Designing a minibinder against a Staphylococcus TetR-like domain

The target is a TetR-like C-terminal domain-containing protein from Staphylococcus, possibly just one domain of it. The site is mostly helical, with nonpolar residues bordered by polar and charged ones.

Target sequence: MAKSEDNEKALREILYVIDDQYTILKTLFKRSYLNIVKQTLSKKMRDNMNQENNEITIQFLSSAVVGIIVWWIEASKPCDIDTLTTELSVLLEPHSKHL

The starting binder has 78 residues and three helices: PDEEEERLARALERALDRVDEAIKEGDPEEVVEQVKEIIREAAKEPGNPESRERAALAPFFAALYFIVFFVLPKNSDS

All structures and changes in binding described here are predictions, and none is a measurement. Each design makes replacements in the best binder so far, called the reference, and is compared with it.

1. Q: What do I39M and F60L do to binding? A: They leave predicted binding about unchanged, so the reference stays. In helix 2, M39 keeps target Q21 but loses target V17. In helix 3, F60 lies against target I18, L25, I69 and I73, whereas the smaller leucine only grazes I69. The contacts do not explain why this costs so little.

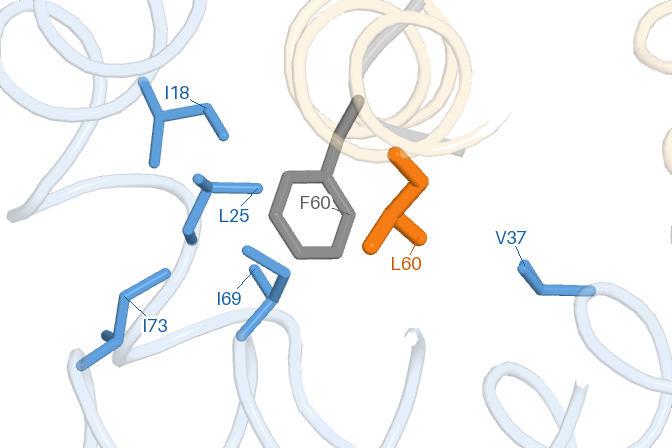
F60L near target I18, L25 and I69, with the old side chain gray, the new one orange and target residues blue. Each close-up shows one of several predicted models, with close polar atoms joined by dashes; the text counts only contacts that most of the models share.

2. Q: Should V35D and V71I go into affinity maturation? A: They are optional, as predicted binding seems unaffected, and neither is kept. Aspartate at 35 in helix 2 gives up most of valine's nonpolar contact with target I14. At the end of helix 3, the longer I71 reaches target L92, where valine merely brushes target N7. A loss and a gain may cancel.

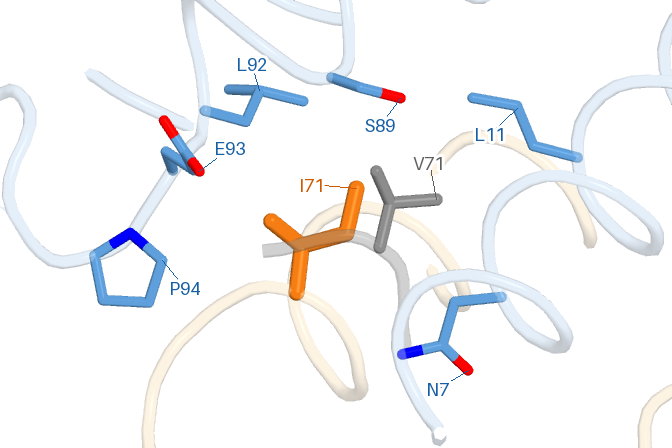
V71I with target N7, L11 and L92.

3. Q: Were the binder to carry K24S and R52N, how would it fare? A: It is predicted to match the reference, which stays. Position 24 in helix 1 has no lasting target contact as lysine or serine. In helix 3, N52 rests on target L28, which arginine only skims. Neither positive charge appears essential.

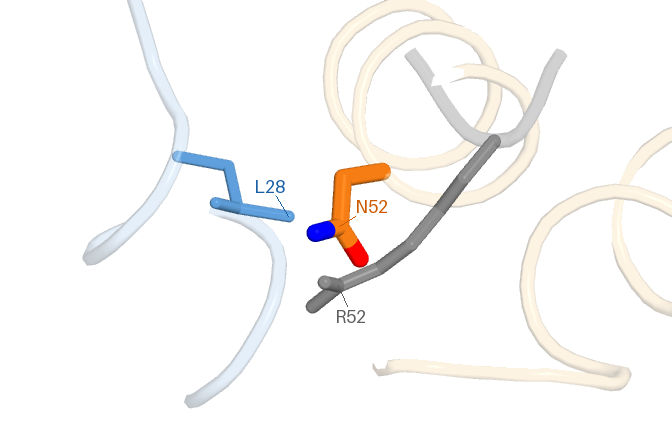
R52N beside target L28.

4. Q: How do E53Q and F60L affect binding? A: Predicted binding barely changes, and both are set aside. The uncharged Q53 in helix 3 settles against target L28, which glutamate hardly reaches. L60 retains only target I69 from the ring's partners, while binder A56 and A63 gain nonpolar contacts that may compensate.

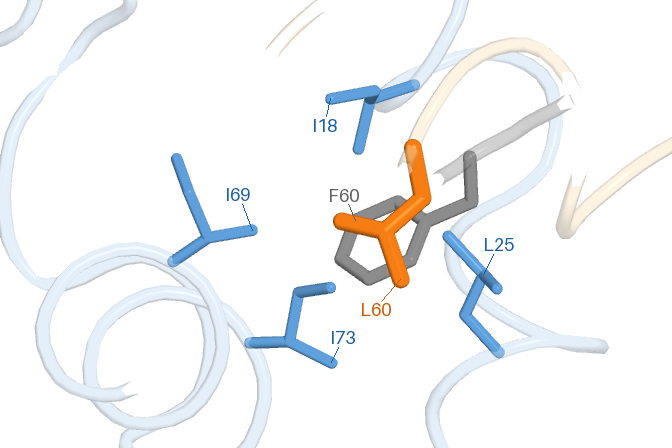
F60L with target I18, L25, I69 and I73.

5. Q: Do D17A and K36L belong in a maturation round? A: No, predicted binding is far worse, and both are dropped. In the reference, D17 in helix 1 forms a salt bridge with target K44, and K36 in helix 2 forms one with target E13. Neither new side chain can pair with a charge, and no reliable pose emerges. Losing both bridges may be responsible, but their separate costs are unknown.

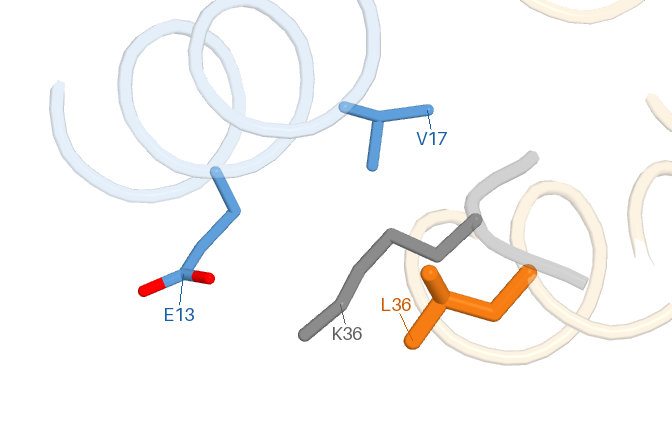
K36L with target E13 and V17.

6. Q: With V35Y and V68F, how would the binder compare? A: It is expected to be on par, so the reference stands. Y35 meets target I14 as valine does. In helix 3, F68 keeps target M45 and L61 and adds L41. Both positions seem to have room for a ring without profiting from it.

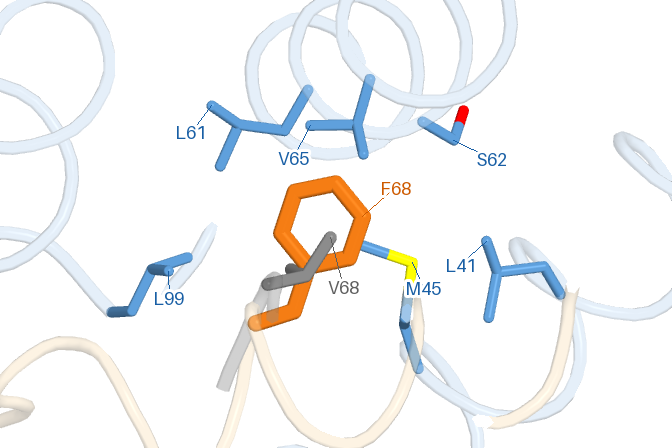
V68F among target L41, M45 and L61.

7. Q: What is the effect of L8K, A56S, L72I and K74H? A: They impair predicted binding and are discarded. K8 in helix 1 still touches target Y33, and S56 in helix 3 presses closer to target I24 and L25, but both bring polar groups to largely nonpolar surfaces. In the loop after helix 3, I72 loses leucine's contact with target L92 and only brushes M45 and M49. Position 74 makes no stable contact either way. Poorer nonpolar packing is plausible, though no single cause is isolated.

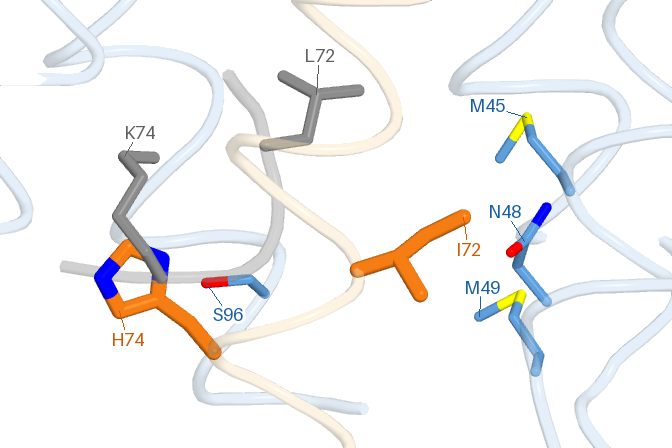
L72I and K74H near target M45, N48 and M49, with the old binder laid onto the new pose.

8. Q: Should E53H and A55L be taken into maturation? A: There is no need, since predicted binding holds level, and the reference remains. H53 grazes target L28 much as glutamate does, and its helix 3 neighbor at 55 makes no lasting contact as alanine or leucine. The pose shifts, but both positions stay peripheral.

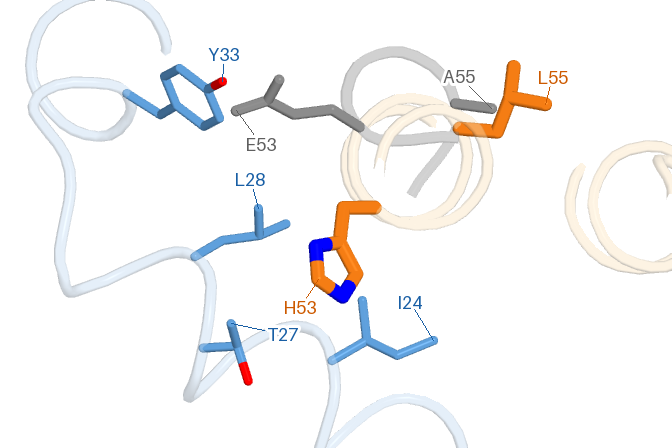
E53H and A55L with target I24, L28 and Y33.

9. Q: Were the binder to carry D20E and V32I, how would it do? A: It is predicted to do better and becomes the new reference. E20 in helix 1 only skims target N48. I32 in helix 2 keeps target E13 but loses valine's contacts with A10 and I14. Elsewhere, binder L8, P28 and R54 gain target I36, A10 and Y33 respectively, while binder K36 loses its salt bridge. The local contacts do not explain the gain, which may reflect a small resettling of the interface.

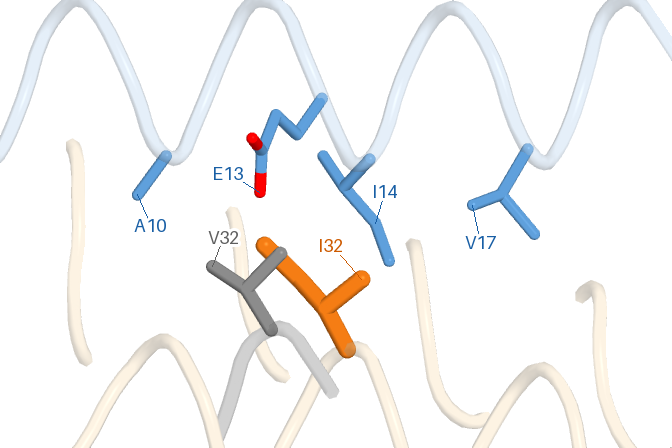
V32I with target A10, E13, I14 and V17.

10. Q: What do V71I and S76G do to binding? A: Predicted binding stays much the same, and neither is retained. Valine and isoleucine at 71 both rest on target L11, so the extra carbon finds no new partner. Loop position 76 has no persistent contact before or after.

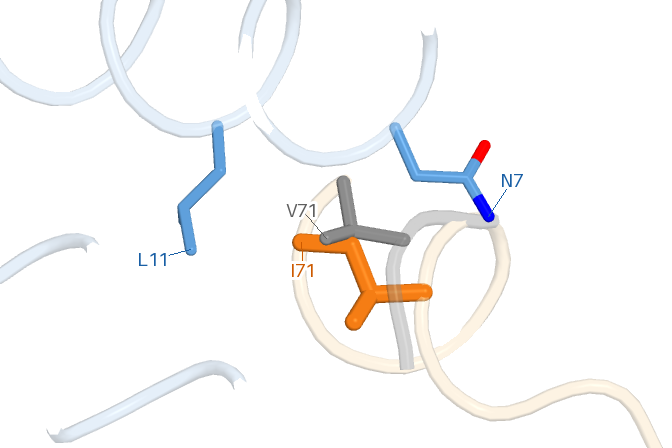
V71I with target N7 and L11.

11. Q: Are F66Y and D77G worth taking into maturation? A: No, they greatly undermine predicted binding and are left out. F66 in helix 3 lies on target A10 and I14. Tyrosine keeps I14 but trades A10 for L11 and L92 as the pose shifts. Its hydroxyl may suit this nonpolar patch poorly. Loop position 77 makes no lasting contact, but an indirect effect of glycine remains possible.

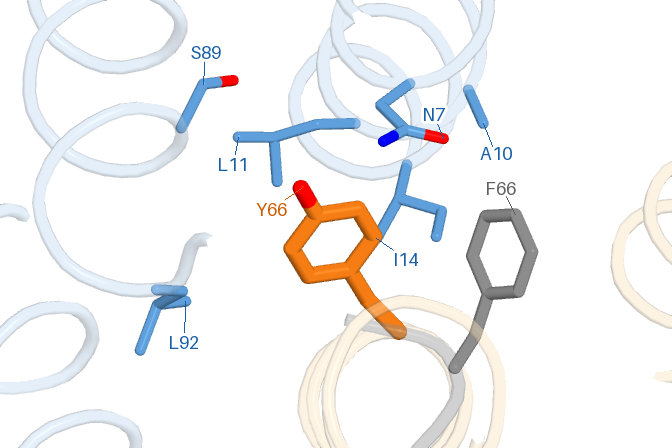
F66Y with target A10, L11, I14 and L92.

12. Q: How would a binder with E20R and L57K fare? A: It is expected to fare far worse, so the reference holds. No dependable pose is found. L57 in helix 3 normally rests on target L28 and Y33, where lysine would bring a charge into nonpolar packing. E20 only brushes target N48, but reversing its charge could repel nearby target K44. Either or both may be responsible.

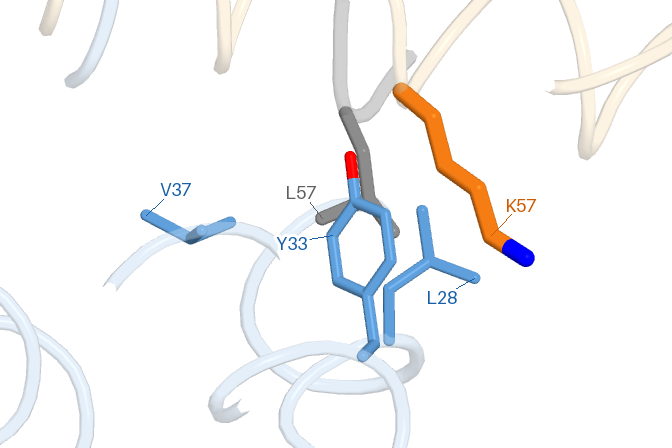
L57K with target L28, Y33 and V37.

13. Q: How do E53H and S76L change binding? A: They sharply impair predicted binding and are not kept. H53 lies against target I24 and L28, which glutamate only grazes, and position 76 still has no steady partner. Binder P28, I39 and F61 lose contacts while I32 and F60 gain some. E53H is tolerated in design 8, on an earlier reference, and these contacts do not explain so large a drop.

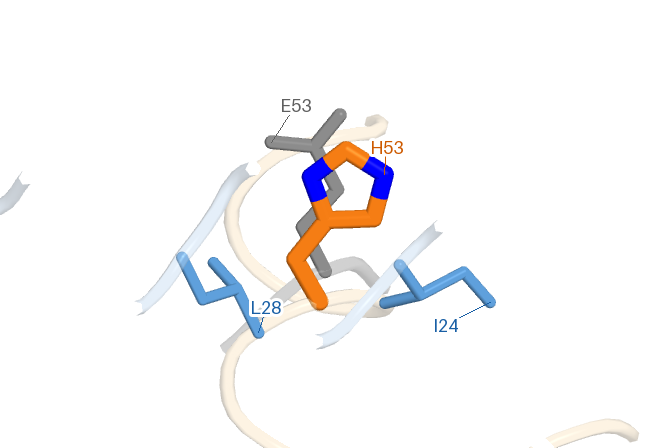
E53H with target I24 and L28.

14. Q: Should L16R and F66M enter a maturation round? A: They are optional, with predicted binding about equal, and the reference stays. In helix 1, R16 touches target T40 in place of leucine's partner K44, and the pose shifts. Flexible, nonpolar M66 keeps target A10 and I14 and adds L11, suggesting that this patch does not require a ring.

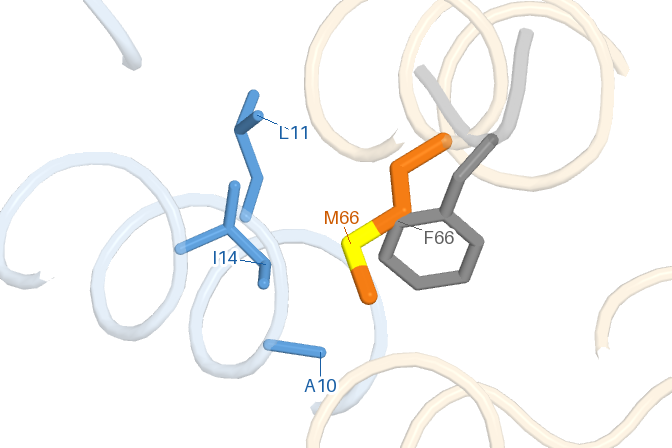
F66M with target A10, L11 and I14.

15. Q: Were the binder to carry K36R and I67L, where would it stand? A: It is predicted to fall below the reference, so both are dropped. R36 restores a salt bridge to target E13 but gives up lysine's contact with V17. In helix 3, L67 keeps target L11 and V65 while exchanging I14 for I69 and L88. The pose shifts, and binder R54 and L57 lose target Y33. That disturbance may outweigh the bridge.

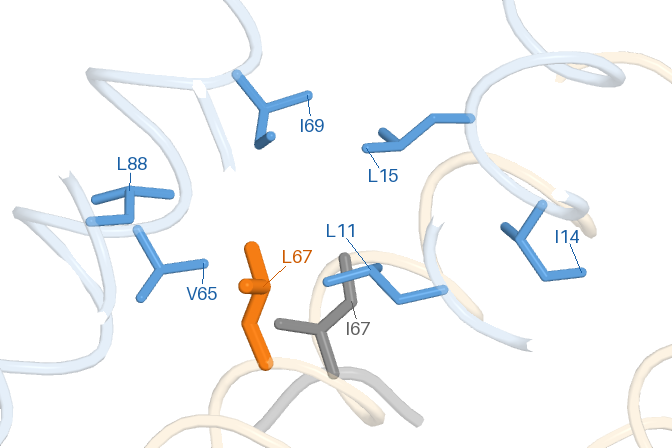
I67L among target L11, I14, V65, I69 and L88.

16. Q: What effect do K24R and F61T have? A: They enhance predicted binding, and this design becomes the reference. Position 24 still has no stable contact. In helix 3, T61 keeps target L41 and swaps phenylalanine's contact with T40 for V37. Binder L16 gains target T40, and binder L64 gains target V66. The smaller side chain may let the helices seat better, though its share of the gain is not isolated.

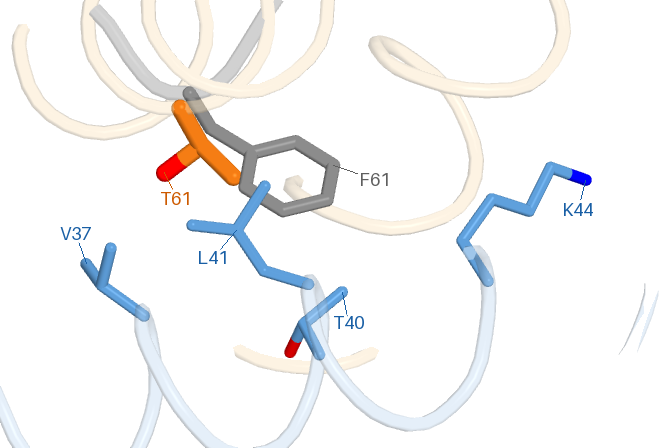
F61T with target V37, T40, L41 and K44.

17. Q: Should F60R and I67N go forward to maturation? A: No, predicted binding is far poorer, and neither is adopted. In the reference, F60 contacts target I18, L25, F29 and I69, and I67 contacts target L11, I14, V65 and I69. No trustworthy pose is found with arginine and asparagine there, probably because burying charged or polar groups in this oily surface is costly.

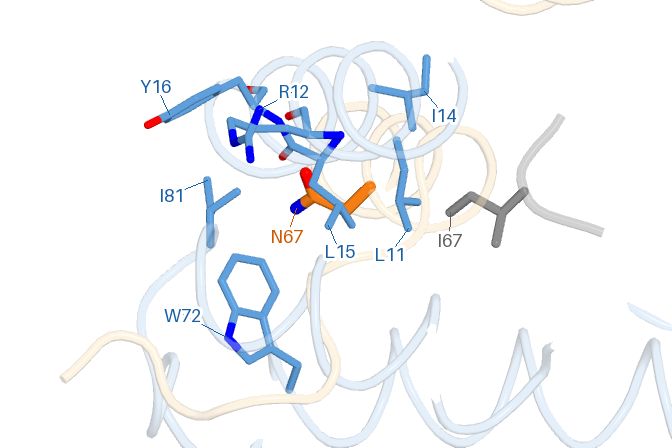
I67N near target L11, I14 and L15, with the variant laid onto the earlier design's pose.

18. Q: How would the binder fare with A22Y, P28R, P59A and F70R? A: It is predicted to beat the reference, and all four are kept. R28 in helix 2 retains proline's contact with target A10 and adds a hydrogen bond to N7. R70 in helix 3 keeps target N7 but loses A10. Positions 22 and 59 make no lasting contact, though removing prolines may steady the helices. Binder R24 also gains a hydrogen bond to target N48. Arginine plausibly suits these polar edges, but the credit cannot be divided.

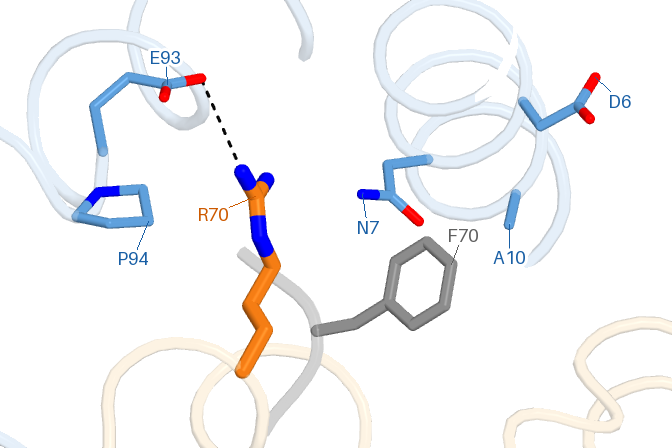
F70R with target D6, N7 and A10.

Design 18 is the best overall, with a confidently modelled interface and predicted binding far better than at the start. It carries D20E, A22Y, K24R, P28R, V32I, P59A, F61T and F70R.

Final sequence: PDEEEERLARALERALDRVEEYIREGDREEVIEQVKEIIREAAKEPGNPESRERAALAAFTAALYFIVFRVLPKNSDS

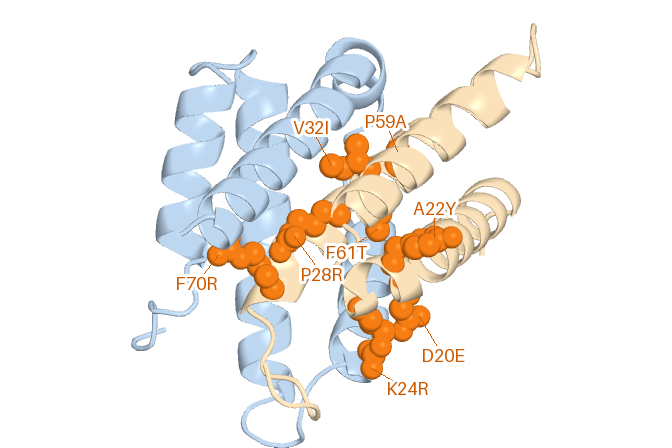
The final complex, with the target pale blue, the binder pale orange and side chains that differ from the start as orange spheres.

The predictions favor a nonpolar face on binder helix 3. L57 covers target L28, F29 and Y33, F60 reaches target I18, L25 and I69, and L64 meets target V65, V66 and I69. F66 and I67 cover the patch around target A10, L11 and I14, while V68 meets target M45 and L61. Leucine is tolerated at 60, methionine at 66 and phenylalanine at 68. Extra bulk is no sure benefit, and the best design has a small threonine at 61.

Around this face, the predictions favor leucines at 8 and 12 in helix 1, against target Y33, I36 and V37, and polar partners at the rim. Binder D17 and E20 pair with target K44, binder Y65 and R24 hydrogen-bond to target N48, and binder R28 does so to target N7. They argue against charged or polar groups at 57, 60 and 67, tyrosine at 66, and removing the charges at 17 and 36 together. Each warning comes from combined replacements, so it is less certain for any one position.